The target is a zinc-finger protein from Actinopolyspora.

Target sequence: MTATQTYHYWLPVPDRTGYRWTRHAFRGNRWDGRTAEISVCNIQCAMAQPSELDWFQAPICQECTDILLDEQTP

Starting minibinder sequence: MSRRERLKERARELAREALEERIGREAAERYHFKADFVSEKKGFAYLSVEIARRPGAPYSPSDPVEGEVMLFRVVGDDAELVLQ

Here is the predicted structure of the unmutated complex.
């Protein structure tokens, strides 16, 4: 069974308040260390190296998920 | 075990199998799989499986596997991989 391949990656990023980190999806291959990018859900995100805890605790962004799923299932 | 827990376990199993196919069983043993329900669309429920290195070496920006998310659609009492 093969899922549809799209070029995207996930990265925990802080929200505008700085208190919550959410794992957003981004177009392209892999995070190259840039400090900002627009997410799949069209939010401008600040980017920084996530801590170990951020990778384990940051919830997945539902809006990014929904958009990617909609692209896969018309 | 509840149906919800069985589906999460099934999704983790499928994610591990997909990873093993890609990088081999020995390499896949370095990772931990975290499953949660994430969305419901058009009458289907969806699960995410997040892949992270086991404790002791928890992250690496150069690791092509760490941080990957696999998305599964619930089908009856089973799940199918729909995006990775």
């Amino acid at each position: 069974m093969t899922a549809t391949q799209t070029y995207h990656y996930w990265l925990p990023v802080p929200d505008r308040t700085g208190y919550r980190w959410t794992r957003h999806a981004f177009r392209g291959n892999r995070w190259d260390g840039r400090t900002a990018e627009i997410s799949v859900c069209n939010i401008q995100c600040a980017m920084a190296q996530p801590s170990e805890l951020d990778w384990f605790q940051a919830p997945i962004c539902q809006e990014c998920t929904d958009i990617l799923l909609d692209e896969q299932t018309p | 075990m509840s149906r919800r827990e069985r589906l999460k376990e099934r999704a983790r199993e499928l994610a591990r199998e997909a990873l093993e196919e890609r990088i081999g069983r020995e390499a896949a043993e370095r990772y931990h799989f975290k499953a949660d329900f994430v969305s419901e669309k058009k009458g289907f429920a969806y699960l995410s499986v997040e892949i992270a290195r086991r404790p002791g070496a928890p992250y690496s920006p150069s690791d092509p596997v760490e941080g990957e998310v696999m998305l599964f659609r619930v089908v009856g009492d089973d799940a199918e991989l729909v995006l990775q």

All structures here, and all judgments of whether a change strengthens, weakens or preserves binding, are computed rather than measured.

## Step 1: V69A

With V69A, the binder is predicted to bind the target much as before. Its Val69, on strand 3, rests against target Trp10 and Ile60. The smaller alanine reaches only Trp10, but binder Ser48 now meets target Ile60, which may compensate. Binder Lys34 also loses its hydrogen bond to the backbone of target Phe56. The starting design remains the current lead.

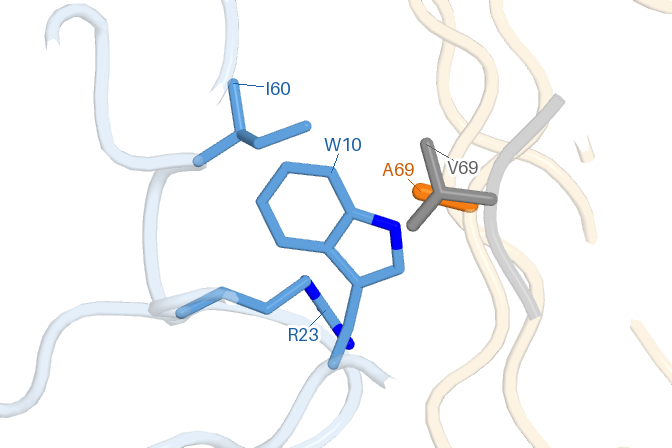
V69A near target Trp10, Arg23 and Ile60, with the old side chain gray, the new one orange and target residues blue. Only one of the repeated predictions is pictured each time, with dashes for its possible hydrogen bonds; the discussion ignores those that don't recur across predictions.

## Step 2: E68M

Computed against the current lead, E68M is strongly positive for binding. Neither glutamate nor methionine at this strand 3 position keeps contact with the target, so the effect is probably indirect. Binder Lys41 gains a salt bridge to target Asp66 and contact with target Leu69, while binder Lys42 settles against target Thr73. The hydrogen bond from binder Lys34 is lost. These shifts do not clearly explain so large a gain. E68M is carried forward.

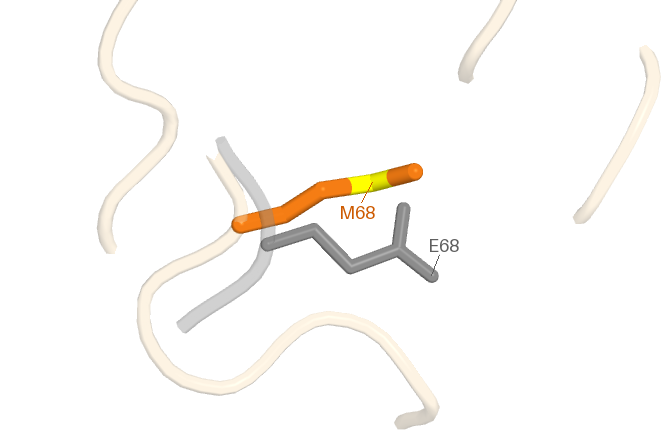
E68M, with no target residue close enough to be drawn.

## Step 3: E66P

The E66P variant is predicted to bind about as well as the current lead. The binder's loop residue Glu66 lies against target Trp55, and proline does the same, suggesting that in this pose the contact needs no negative charge. Binder Phe44 gains contact with target Thr73, without evident benefit. The change is not kept.

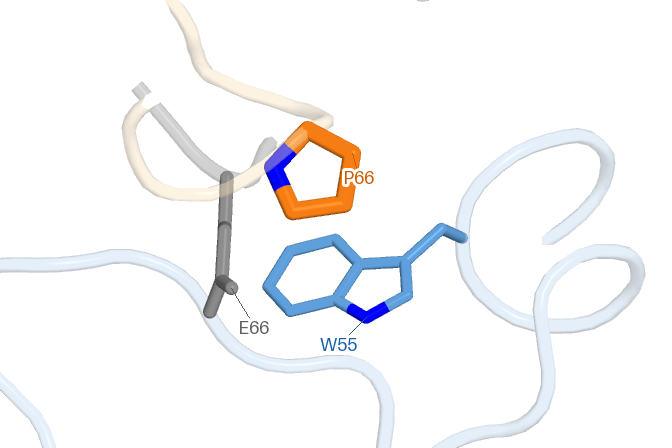
E66P beside target Trp55.

## Step 4: Y46S

The Y46S change severely hurts predicted binding. On binder strand 2, Tyr46 lies against target Leu69 and hydrogen-bonds to target Thr73. With serine, the binder can no longer be placed reliably on the target. Serine retains a hydroxyl group, but probably has neither the reach for that bond nor the nonpolar surface to cover a leucine. Tyrosine stays.

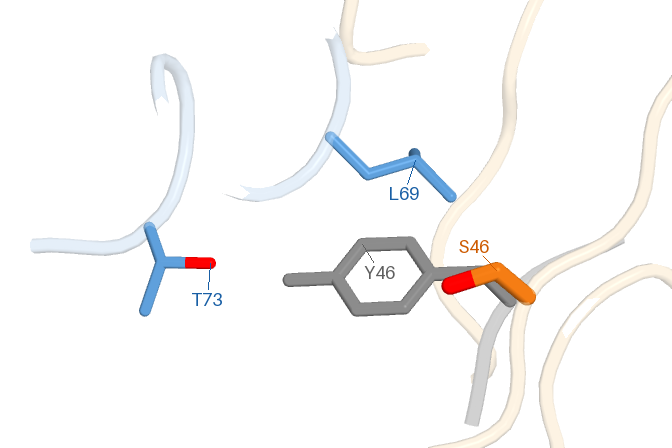
Y46S near target Leu69 and Thr73.

## Step 5: Y46W

Were the binder to take on Y46W, the expected result would be a large loss of binding. Tryptophan touches both target Leu69 and Thr73, but the hydrogen bond disappears. Binder Leu71 and Val82 gain contacts with target Leu68 and Gln72, respectively, while binder Ser39 loses its hydrogen bond to target Asp66 and binder His32 leaves target Phe56. The larger ring may disturb how the sheet sits. Together, the serine and tryptophan results suggest that tyrosine's particular size and hydroxyl placement matter, and it is retained.

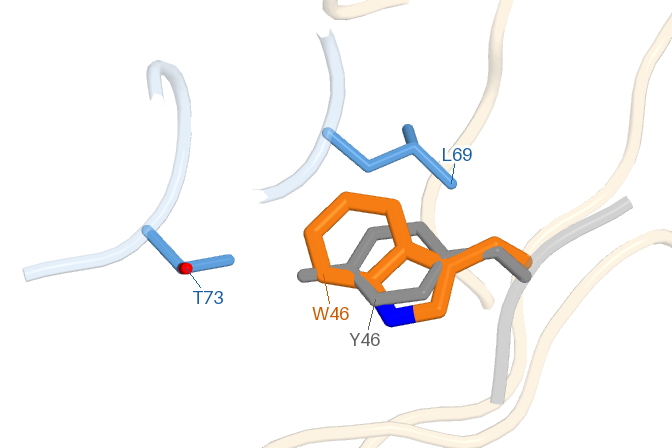
Y46W near target Leu69 and Thr73.

## Step 6: S39D+V69I

With S39D+V69I, the binder is expected to bind far less avidly. In the current lead, Ser39 on strand 1 hydrogen-bonds to target Asp66, and binder Val69 touches target Trp10 and Ile60. The variant yields no dependable bound structure. Aspartate would replace a hydrogen-bond donor with a negative charge facing another, and isoleucine might crowd its neighbors, but their effects cannot be separated. Both are dropped.

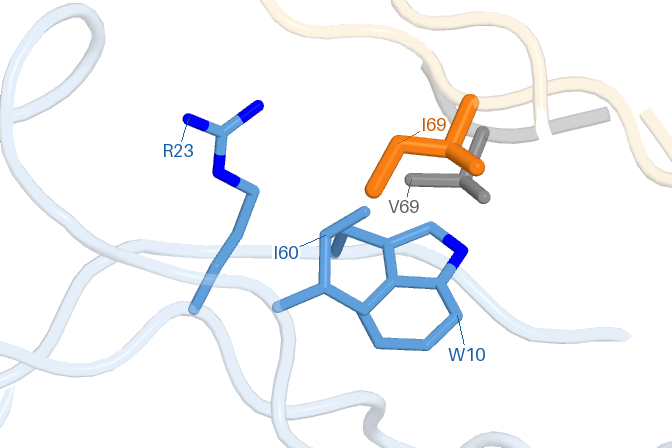
V69I near target Trp10, Arg23 and Ile60.

## Step 7: R73Y+V82N

Computed against the current lead, R73Y+V82N is strongly negative for binding. Binder Arg73, on strand 3, hydrogen-bonds to the backbone of target Gln72, while binder Val82, on strand 4, only grazes target Leu69 and Gln72. The variant's position on the target is uncertain. Tyrosine may be unable to reproduce arginine's bond, and asparagine generally suits a strand less well than valine, so either could contribute. Neither is kept.

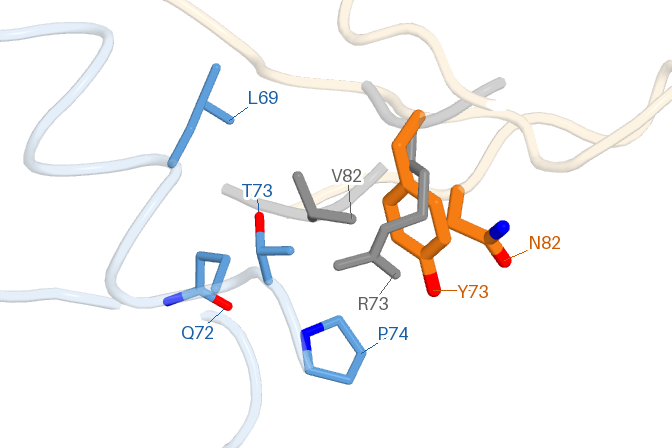
R73Y+V82N laid onto the earlier design's pose, with target Leu69, Gln72, Thr73 and Pro74.

## Step 8: K42Y+L71K

The K42Y+L71K variant is modelled as a far weaker binder than the current lead. The binder's loop residue Lys42 touches target Thr73 and hydrogen-bonds to the backbone of target Pro74. Binder Leu71, on strand 3, meets target Leu69. No convincing complex emerges once both are replaced. Burying lysine's charge against a leucine would plausibly be costly, although the loop change could also be responsible. The pair is set aside.

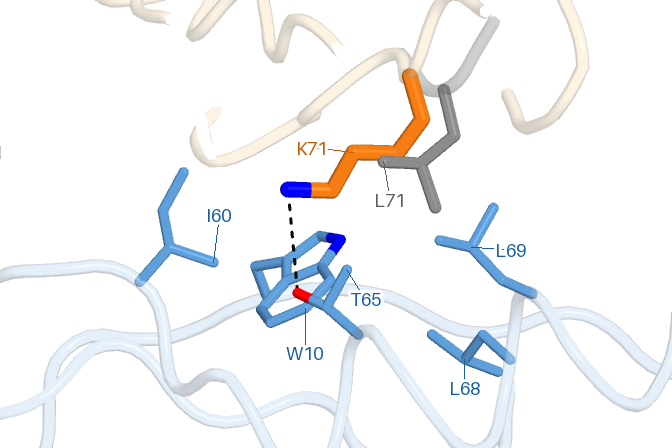
L71K among target Trp10, Ile60, Thr65, Leu68 and Leu69.

## Step 9: V82Y

The V82Y change hurts predicted binding. Where binder Val82 only brushes target Leu69 and Gln72, tyrosine presses against both and hydrogen-bonds to target Thr73. However, binder Tyr46 loses its own bond to that threonine, binder Lys42 loses contact with it, and binder Lys41 gives up its salt bridge to target Asp66. The new contacts appear to come at the expense of more useful ones, so valine stays.

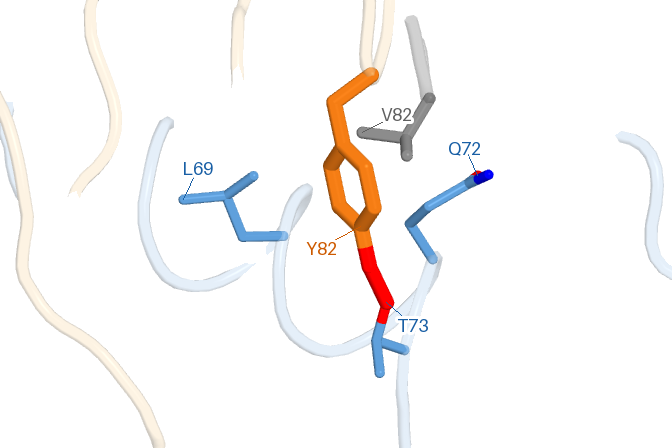
V82Y near target Leu69, Gln72 and Thr73.

## Step 10: K41T+F44Y

Were the binder to take on K41T+F44Y, predicted binding would fall sharply. Binder Lys41, on strand 1, stretches along target Asp66, Leu69 and Asp70, forming salt bridges with both aspartates. Short, neutral threonine merely skims target Asp70 and Thr73. On strand 2, the binder's ring at position 44 moves from target Pro74 to Thr73. Lost charge pairing is a plausible cause, even though binder Lys42 picks up a salt bridge to target Asp70, but neither change is tested alone. Both are discarded.

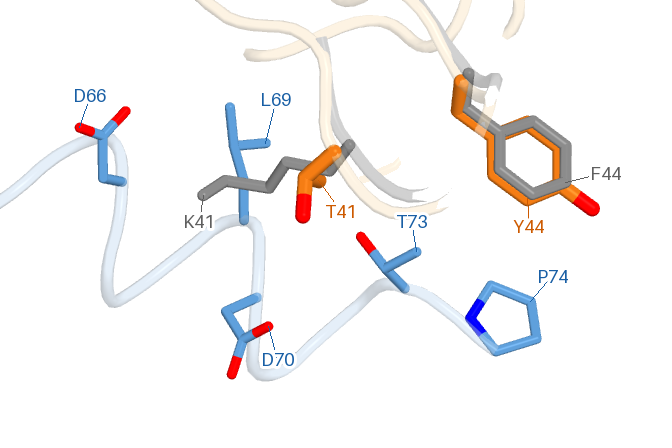
K41T+F44Y near target Asp66, Leu69, Asp70, Thr73 and Pro74.

## Step 11: E50L

With E50L, the binder is predicted to bind more avidly. Binder Glu50, on strand 2, forms a salt bridge with target Arg23 and touches target Ile60. Leucine gives up both interactions and instead nestles against the arginine, while binder Lys41 loses part of its hold on target Asp66 and Asp70. The contacts alone do not explain the gain. One possibility is that stripping water from glutamate costs more here than its salt bridge repays. E50L joins E68M in the current lead.

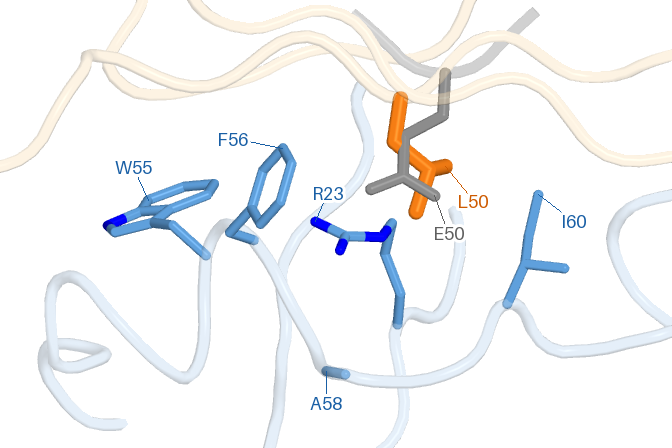
E50L among target Arg23, Trp55, Phe56, Ala58 and Ile60.

## Step 12: E29L+E80L

Computed against the current lead, E29L+E80L is positive for binding. Binder positions 29, on helix 2, and 80, on strand 4, make no lasting target contact before or after, yet the pose shifts. Binder Val38, Lys41 and Leu50 gain contacts with target Ile60, Asp66 and Phe56, respectively. In exchange, binder Lys41, Lys42 and Ala52 lose their respective interactions with target Leu69, Pro74 and Trp55. The benefit seems indirect and cannot be assigned to either leucine. Both are carried forward.

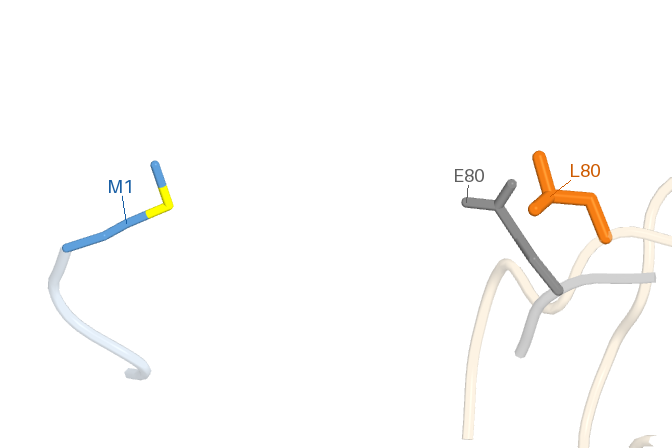
E80L with target Met1.

## Step 13: V69L

The V69L variant is predicted to be a weaker binder than the current lead. Binder Val69 now touches only target Trp10, and leucine reaches target Ile60 as well. Binder Tyr59 gains hydrogen bonds to target Arg30 and Gln49, but binder Ser39 trades its bond to target Asp66 for one to target Gln62, and binder Pro55 leaves target Phe56. Since alanine is tolerated in the starting design, this site may accept a smaller side chain more readily than a larger one. Valine stays.

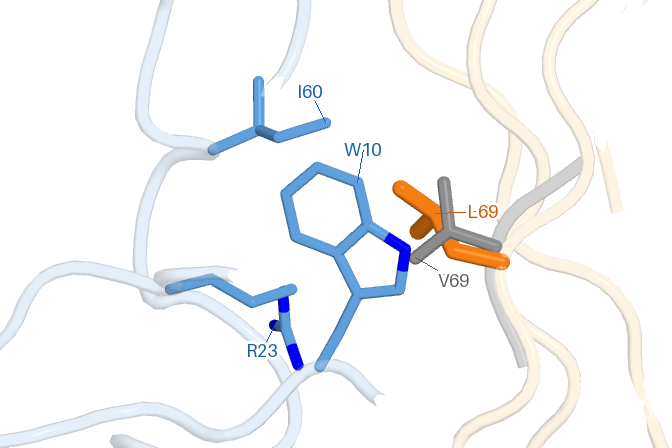
V69L near target Trp10, Arg23 and Ile60.

## Step 14: A52M+R73I

The A52M+R73I change greatly hurts computed binding. Binder Ala52, on strand 2, sits against target Phe56, while binder Arg73 now makes only glancing contact with target Thr73. The variant has no reliably placed complex to inspect. Methionine may be too long for the space alanine occupies, but this is also another pair that removes the arginine and fares badly, so the cause stays open. Neither change is kept.

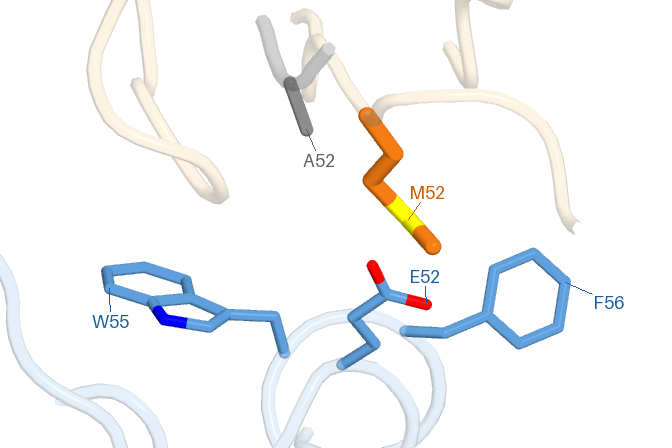
A52M near target Glu52, Trp55 and Phe56.

## Step 15: G56N

Were the binder to take on G56N, the modelled result would be a large loss of binding. Gly56, in a binder loop, lightly touches target Glu52 and Phe56, and asparagine keeps only the faint contact with Glu52. Binder Lys34, Leu50 and Ala52 all lose target Phe56 too. Glycine permits backbone shapes that are harder for other residues, so replacing it may reshape the loop and loosen the packing around that ring. Glycine is retained.

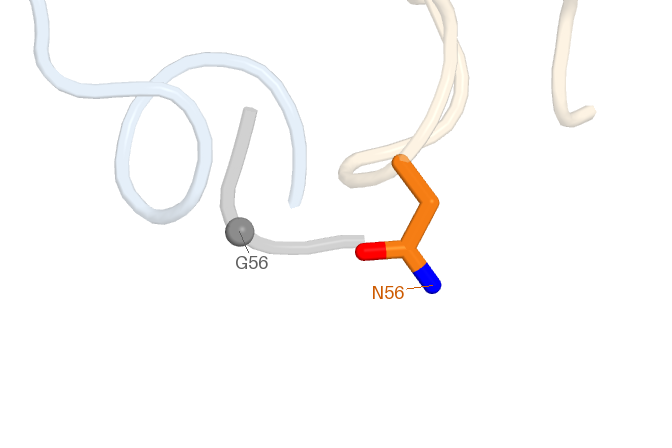
G56N, with the old binder laid onto the new pose and no target residue near enough to draw.

## Step 16: R25E+E66P

With R25E+E66P, the binder is expected to bind far less avidly. Position 25, on binder helix 2, has no persistent target contact with either side chain. Binder Glu66 now hydrogen-bonds to target Trp55 as well as lying against it, and makes a backbone hydrogen bond with target Arg30. Proline offers only packing against that arginine. Although neutral in step 3, E66P may cost more now that there are bonds to lose, or the charge reversal on the helix may be responsible. Both are dropped.

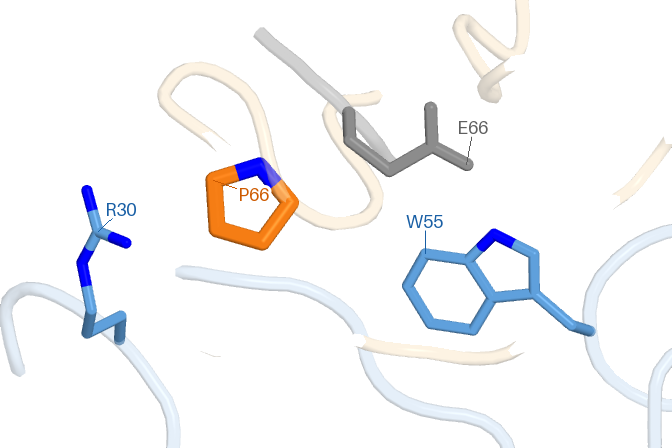
E66P near target Arg30 and Trp55.

## Step 17: R30Y

Computed against the current lead, R30Y is negative for binding. This position on binder helix 2 does not steadily touch the target as arginine or tyrosine. Even so, binder Lys34 and Leu50 lose target Phe56, and binder Val38 loses target Ile60, while the interactions given up in step 12 return. The change may indirectly undo part of that earlier shift, and it is not kept.

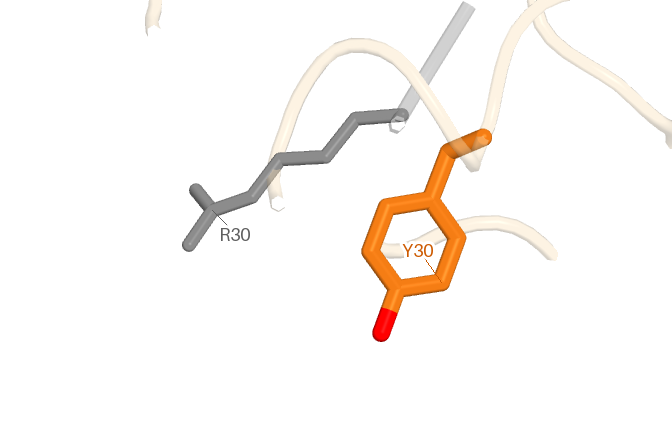
R30Y, with no target residue close enough to be drawn.

## Step 18: A45P

The A45P variant is about equal to the current lead in predicted binding. Neither residue at this position on binder strand 2 holds a target contact, although binder Lys41 regains target Leu69. Proline often disrupts strands because it lacks a backbone amide hydrogen, and the contacts do not explain its tolerance here. The current lead stands.

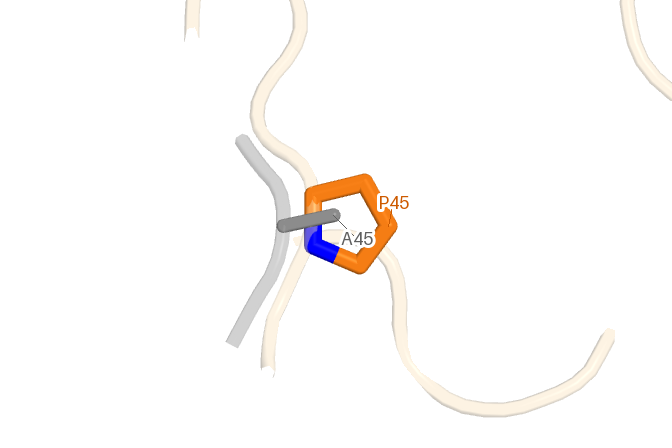
A45P, with no target residue near enough to draw.

## The resulting design

The best design is that of step 12, carrying E29L+E50L+E68M+E80L. It is predicted to bind far better than the starting design, and its interface is modelled with confidence.

Final sequence: MSRRERLKERARELAREALEERIGREAALRYHFKADFVSEKKGFAYLSVLIARRPGAPYSPSDPVEGMVMLFRVVGDDALLVLQ

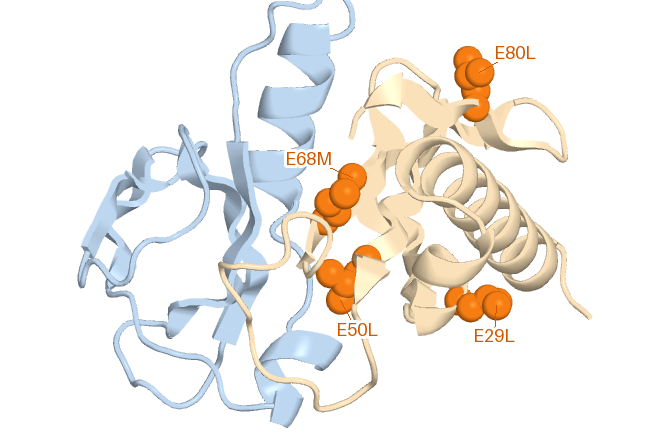
The whole final complex, with the target pale blue, the binder pale orange and side chains that differ from the start as orange spheres.

Along the target helix bearing Asp66, Leu69 and Asp70, the predictions favor a binder with a small hydrogen-bond donor at position 39, a long positive side chain at 41 and tyrosine at 46. The evidence is most direct for the tyrosine, since the others are changed only in pairs. Beside them, the modelled interface uses aliphatic side chains: binder Val69 against target Trp10, binder Val38 against target Ile60, binder Leu71 against target Thr65 and Leu69, and binder Leu83 against target His8, Leu68 and Gln72.

Around target Phe56, the predictions favor leucine over glutamate at binder position 50, with binder Lys34, Ala52 and Pro55 completing the packing. They also favor keeping Gly56 in the binder loop whose Tyr59 and Glu66 engage target Trp55 and which makes backbone hydrogen bonds with target Arg30.

Every retained change replaces glutamate with a nonpolar residue, mostly without direct target contact, so positions outside the interface deserve attention too. The predictions discourage serine or tryptophan at binder position 46, leucine at 69, tyrosine at 30 or 82 and, less certainly, an acid at 39 or a charge at 71. They favor preserving the hold on target Phe56 and Asp66 over adding contacts that disturb it.